Designing an antibody against Sigma-24

The target was Sigma-24 from Gammaproteobacteria, a sigma factor that directs RNA polymerase to promoters. The sequence used may represent a single domain. Its site was a helical surface mixing hydrophobic, polar and charged side chains, and the binder was an antibody Fv.

Target sequence: MSEQLTDQVLVERIQKGDKNAFNVLVVRYQNKVAALVSRYVPQADVPDVVQESFIKAYRALASFSR

Starting antibody: VH: EVQLLESGGGLVQPGGSLRLSCAASGFTFSKYGMNWVRQAPGKGLEWVSSINSESILIYYADSLKGRFTISRDNSKNTLYLQMNSLRAEDTAVYYCARTDKRKTDIWGQGTLVTVSS VL: QSVLTQPPSASGTPGQRVTISCTGTSSFNIGKRLVSWYQQLPGTAPKLLIYGNDKRASGVPNRFSGSKSGTSASLAISGLRSEDFADYYCGTLDSSVNQYVFGGGTRLEIK

Residues were numbered sequentially along each chain, not by an antibody scheme. Every structure, and every gain, loss or tie in binding, was a computational estimate rather than a measurement.

Step 1 made heavy-chain I56L and L57F in CDR-H2. Ile56 had rested against target Lys19, Phe22 and Tyr58, and Leu57 against target Val26, Gln51 and Ile55. The variant's predicted affinity sank below that of the start. It could not be placed reliably on the target, perhaps because a rigid ring fitted poorly at 57.

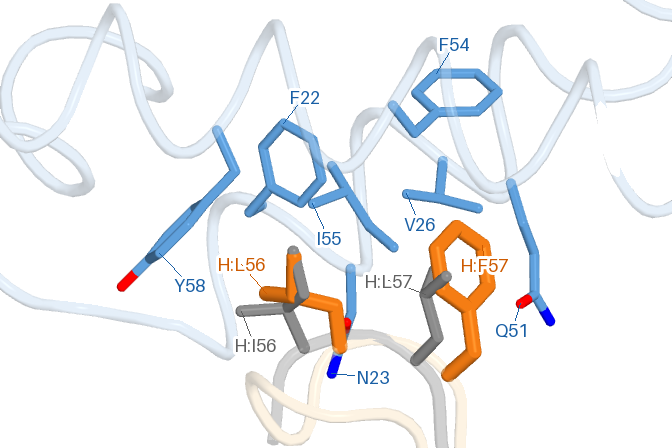
Heavy-chain I56L and L57F, with old side chains gray, new ones orange, and target residues, including Phe22, Val26 and Ile55, blue. The close-ups each come from a single predicted structure, whose polar contacts are dashed; the text counts only contacts that most of the models share.

Step 2 introduced heavy-chain N52V and Y59L. Asn52 had only grazed target Ile55, and Tyr59 target Val26 and Gln30. The computed verdict was severe impairment. No dependable pose emerged, and such faint contacts did not explain the loss.

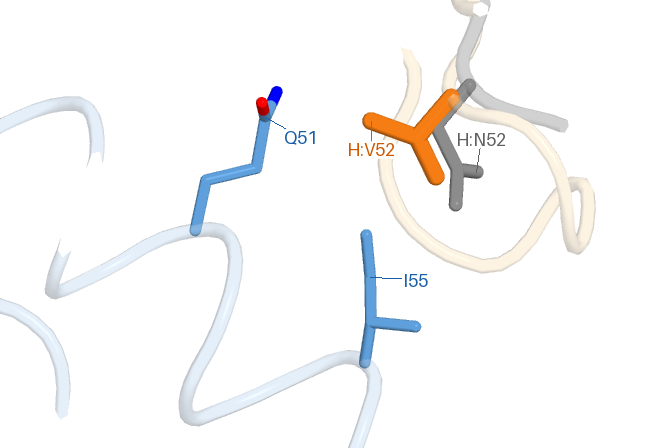
Heavy-chain N52V beside target Gln51 and Ile55.

Step 3 paired heavy-chain D100Y and R102K in CDR-H3. Asp100 had no stable contact, while Arg102 hydrogen-bonded to the target's Ala44 backbone, lay against Pro47 and formed a salt bridge with Asp48. The pair greatly worsened modelled binding. The pose was uncertain, and neither edit could be singled out.

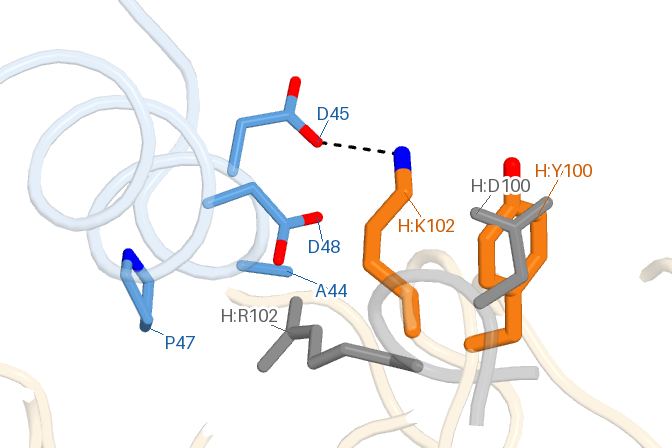
Heavy-chain D100Y and R102K near target Ala44, Pro47 and Asp48.

Step 4 made light-chain S95V and S96Y in CDR-L3. Ser95 had touched target Pro47, and Ser96 had no lasting partner. The change seemed to help predicted binding, and both edits were kept. Val95 nestled among target Ala34, Val46, Pro47 and Val50, with a backbone hydrogen bond to Gln30. Tyr96 covered target Asn31, Ala34 and Ala35 and bonded backbone to backbone with Asn31. Heavy-chain Tyr59 also engaged target Val26 and Gln30. Burying more nonpolar surface probably outweighed losses elsewhere, including the salt bridge from heavy-chain Lys101 to target Glu52.

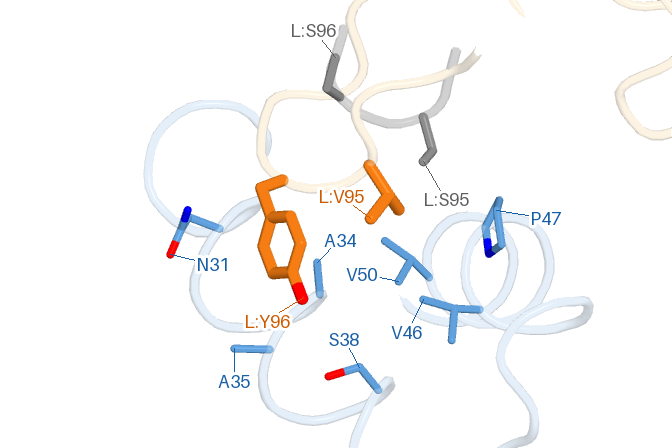
Light-chain S95V and S96Y with target Asn31, Ala34, Val46 and Pro47.

Step 5 combined heavy-chain R102S with light-chain Y96L. The arginine now leaned on target Pro47, and the tyrosine on Asn31, Ala34 and Ala35. These edits were expected to weaken the complex sharply against the best design so far. No trustworthy pose resulted, though leucine may have been a poor substitute for the flat ring.

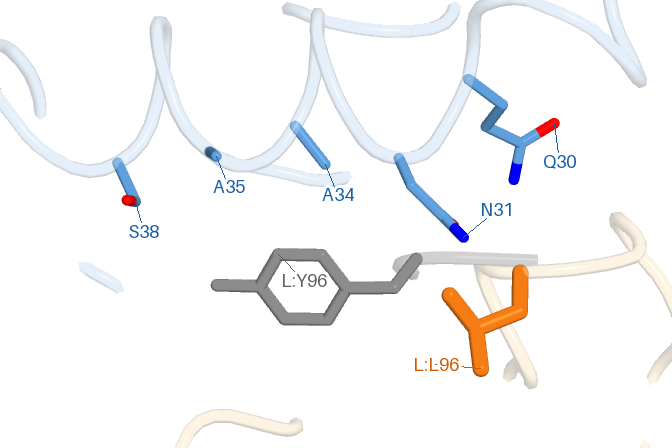
Light-chain Y96L near target Asn31, Ala34 and Ala35.

Step 6 tried heavy-chain Y59N and light-chain Y96M. Tyr59 had touched target Val26 and hydrogen-bonded to Gln30, while Tyr96 covered the target's Ala34 patch. Predicted affinity fell far below the best design so far. The placement was unresolved, but removing two aromatic contacts plausibly cost much of the fit.

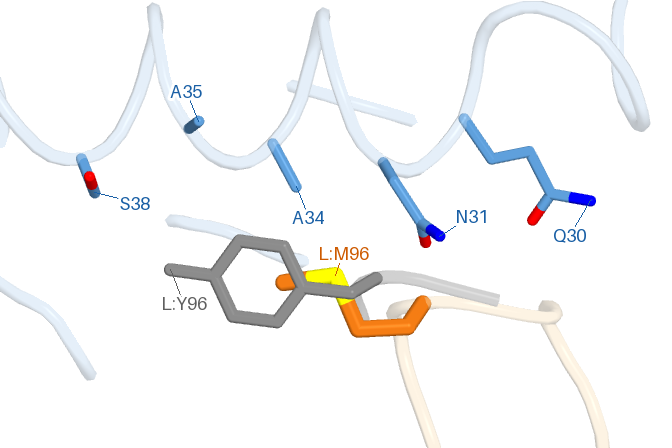
Light-chain Y96M near target Asn31, Ala34 and Ser38.

Step 7 introduced heavy-chain N52L and light-chain N98Q. Asn52 had brushed target Gln51 and Ile55, and Asn98 lay against target Gln30. The modelled verdict was a large impairment. Without a credible pose, crowding by the longer glutamine remained only a guess.

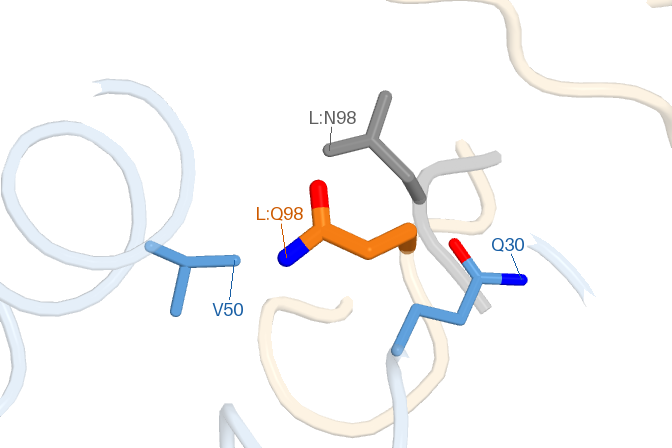
Light-chain N98Q beside target Gln30 and Val50.

Step 8 paired heavy-chain I58M with light-chain N98G. Ile58 had skimmed target Asn23, and Asn98 still met target Gln30. The pair greatly improved predicted binding and was carried forward. Met58 only grazed target Asn20 and Asn23, and Gly98 scarcely reached target Gln30, so the contacts did not explain the gain. Glycine may have eased crowding or loop strain, but neither edit was tested alone.

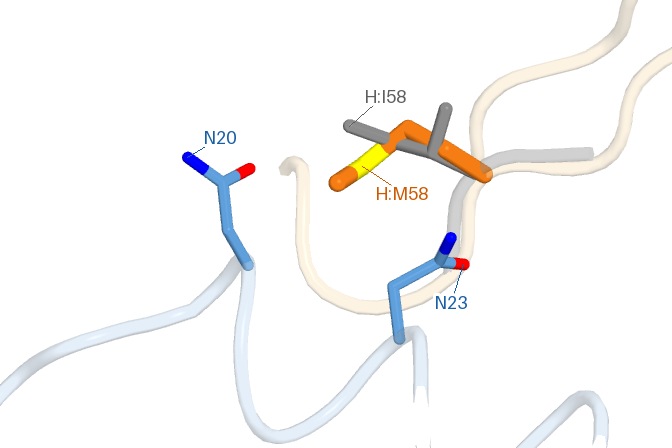
Heavy-chain I58M beside target Asn20 and Asn23.

Step 9 made heavy-chain L57I and Y59T. Leu57 had contacted target Val26, Gln51, Phe54 and Ile55, while Tyr59 met target Val26 and hydrogen-bonded to Gln30. The change seemed to hurt computed binding. Ile57 lost target Val26, Thr59 held no steady contact, and light-chain Tyr96 lost a hydrogen bond it had acquired to target Ser38. Both replacements branch near the backbone and probably lacked the shape or reach needed.

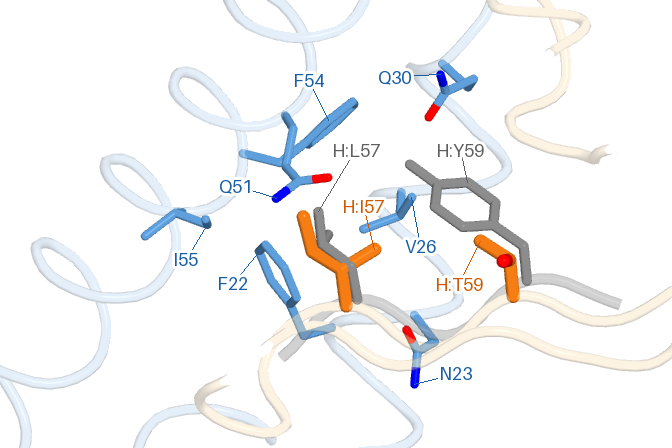
Heavy-chain L57I and Y59T with target Val26, Gln30, Phe54 and Ile55.

Step 10 combined heavy-chain L57D with light-chain L93M. Leu57 had occupied the patch around target Val26 and Phe54, and Leu93 rested on target Pro47. The edits were expected to weaken the complex greatly. No reliable pose was found; burying a charge among hydrophobic residues was a likely penalty.

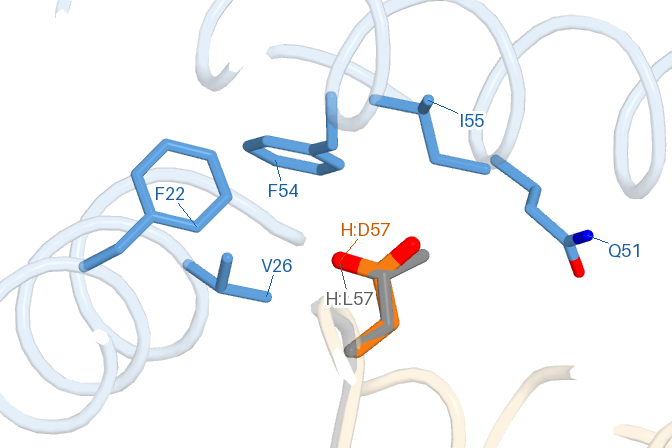
Heavy-chain L57D, laid onto the earlier design's pose, near target Val26, Phe54 and Ile55.

Step 11 tried heavy-chain N52Q and R102T. Asn52 had grazed target Ile55, and Arg102 engaged target Ala44, Pro47 and Asp48. Predicted affinity stayed about level with the best design so far, so the edits were not kept. Gln52 settled against target Ile55, while Thr102 retained only target Pro47. Either the new packing offset the lost polar bonds, or those bonds had contributed little.

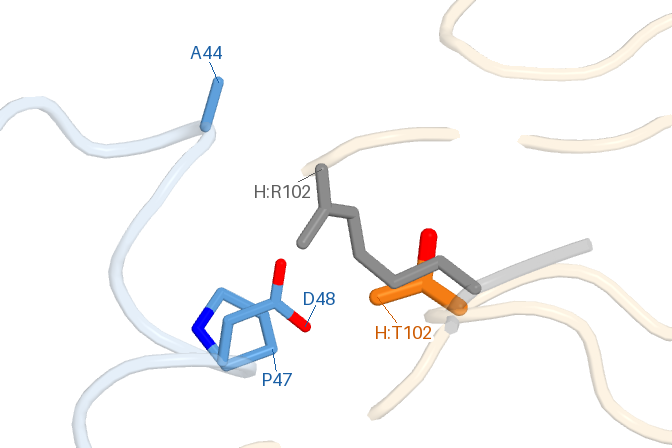
Heavy-chain R102T beside target Ala44, Pro47 and Asp48.

Step 12 introduced heavy-chain M58I and light-chain Y96N. Met58 had brushed target Asn20 and Asn23, while Tyr96 covered target Asn31, Ala34 and Ala35 and bonded to Ser38. The computed verdict was impairment. Ile58 still skimmed target Asn23, but Asn96 kept only the backbone bond to target Asn31. This suggested that the tyrosine side chain mattered, although the reversion at 58 may have contributed.

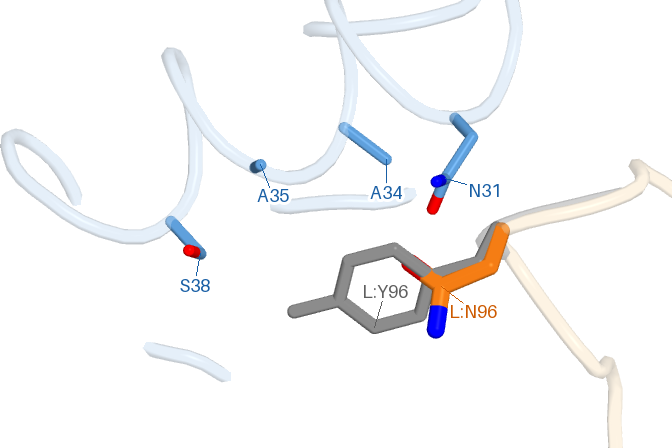
Light-chain Y96N with target Asn31, Ala34, Ala35 and Ser38.

Step 13 paired heavy-chain R102H with light-chain Y96W. The arginine had bonded to target Ala44 and Asp48, and the tyrosine to Asn31 and Ser38. The pair worsened modelled binding markedly. His102 touched target Pro47 and hydrogen-bonded to Asp48, whereas Trp96 met only target Ala35 and lost both bonds. The larger ring probably could not sit as tyrosine had.

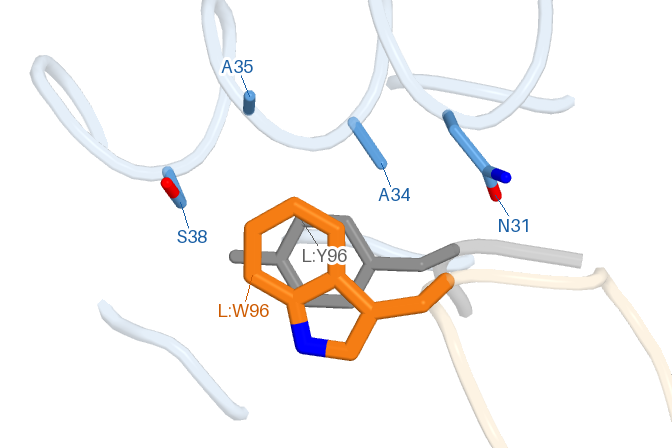
Light-chain Y96W near target Asn31, Ala35 and Ser38.

Step 14 made heavy-chain S55W and R102K. Ser55 had just reached target Lys19, and Arg102 spanned target Ala44, Pro47 and Asp48. The change seemed to hurt predicted binding badly. An uncertain pose left the cause open. Lysine at 102 had now accompanied two large losses, but each time alongside a bulky new aromatic residue.

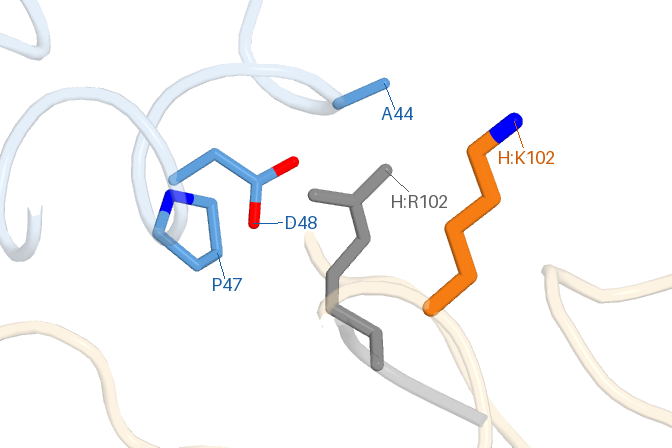
Heavy-chain R102K, laid onto the earlier design's pose, near target Ala44, Pro47 and Asp48.

Step 15 combined heavy-chain Y59F with light-chain Y96N. Besides packing, Tyr59 had hydrogen-bonded to target Gln30, and Tyr96 to target Asn31 and Ser38. The edits were expected to weaken the complex severely. Phe59 kept only target Val26, Asn96 hardly met the target, and heavy-chain Leu57 and light-chain Val95 also shed contacts. The loss exceeded that of step 12, which shared Y96N, hinting that the Tyr59 hydroxyl helped hold the interface together.

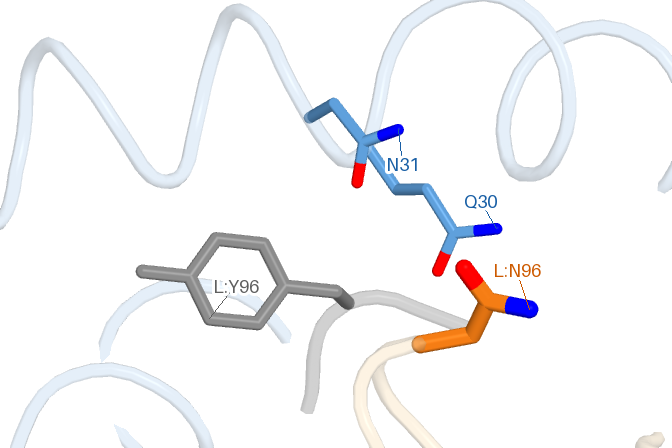
Light-chain Y96N near target Gln30 and Asn31, with the old binder laid onto the new pose.

Step 16 tried heavy-chain I56L and L57M. Ile56 had touched target Phe22, Ile55 and Tyr58, and Leu57 target Val26, Gln51, Phe54 and Ile55. Predicted affinity rose above the best design so far, and both edits were kept. Leu56 gained target Lys19, and both residues gave up target Ile55 while keeping their other partners. Since I56L had also appeared in step 1, flexible methionine probably suited 57 better than phenylalanine, though the surrounding design had changed.

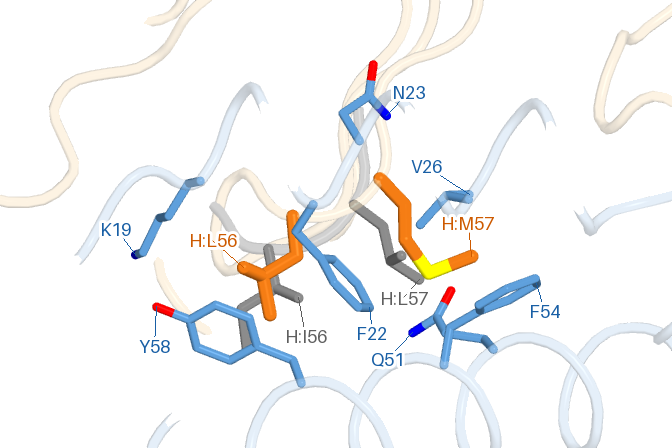
Heavy-chain I56L and L57M with target Lys19, Phe22, Val26, Phe54 and Tyr58.

Step 17 introduced heavy-chain M57L and K101G. Met57 had lain against target Val26, Gln51 and Phe54, and Lys101 had grazed target Asp48. The computed verdict was impairment. Leu57 kept the same partners and Gly101 brushed target Pro47 and Asp48, so the contacts explained little. A subtly poorer fit, a looser loop or the lost charge could have been responsible.

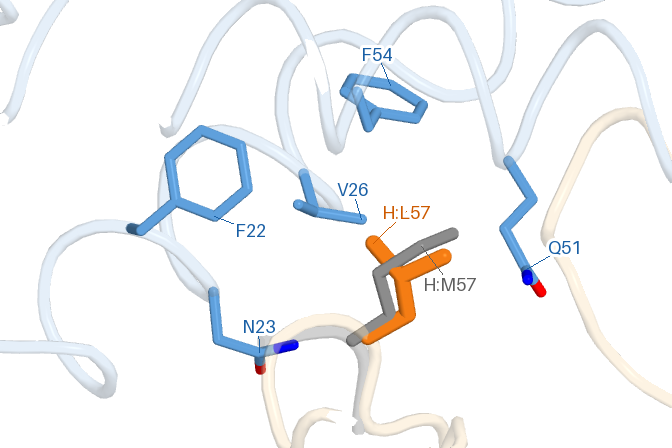
Heavy-chain M57L beside target Val26, Gln51 and Phe54.

The overall best was the design from step 16, carrying heavy-chain I56L, L57M and I58M and light-chain S95V, S96Y and N98G. It was predicted to bind far better than the start, with a confidently modelled interface.

Final antibody: VH: EVQLLESGGGLVQPGGSLRLSCAASGFTFSKYGMNWVRQAPGKGLEWVSSINSESLMMYYADSLKGRFTISRDNSKNTLYLQMNSLRAEDTAVYYCARTDKRKTDIWGQGTLVTVSS VL: QSVLTQPPSASGTPGQRVTISCTGTSSFNIGKRLVSWYQQLPGTAPKLLIYGNDKRASGVPNRFSGSKSGTSASLAISGLRSEDFADYYCGTLDVYVGQYVFGGGTRLEIK

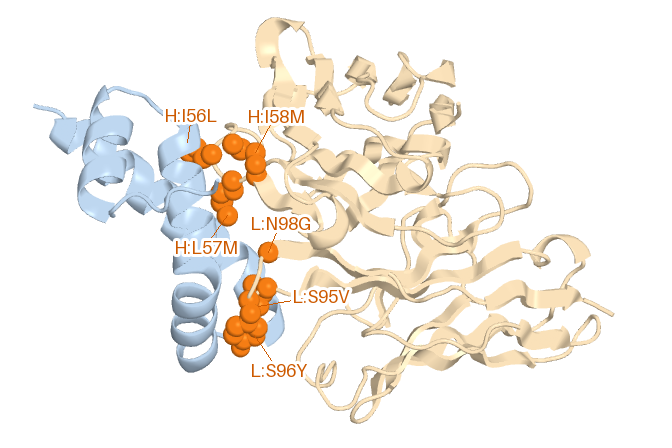
The whole final complex, with the target pale blue, the binder pale orange and side chains that differ from the start as orange spheres.

The predictions favored covering two largely nonpolar patches. Around target Phe22, Val26 and Phe54, they preferred heavy-chain leucine at 56 and flexible methionine at 57, with Tyr59 bonding to target Gln30. Around target Ala34 and Val46, they preferred a compact hydrophobic residue at light-chain 95 and tyrosine at 96, which both packed and hydrogen-bonded. Heavy-chain Met58 and light-chain Gly98 were favored as a pair. Heavy-chain Glu54 and Arg102 supplied salt bridges to target Arg59 and Asp48, respectively, although threonine at 102 was tolerated alongside heavy-chain Gln52. With the caution that every edit had a partner, the predictions argued against a charge or rigid ring at heavy-chain 57, and against replacing heavy-chain Tyr59 or light-chain Tyr96, even with another aromatic residue.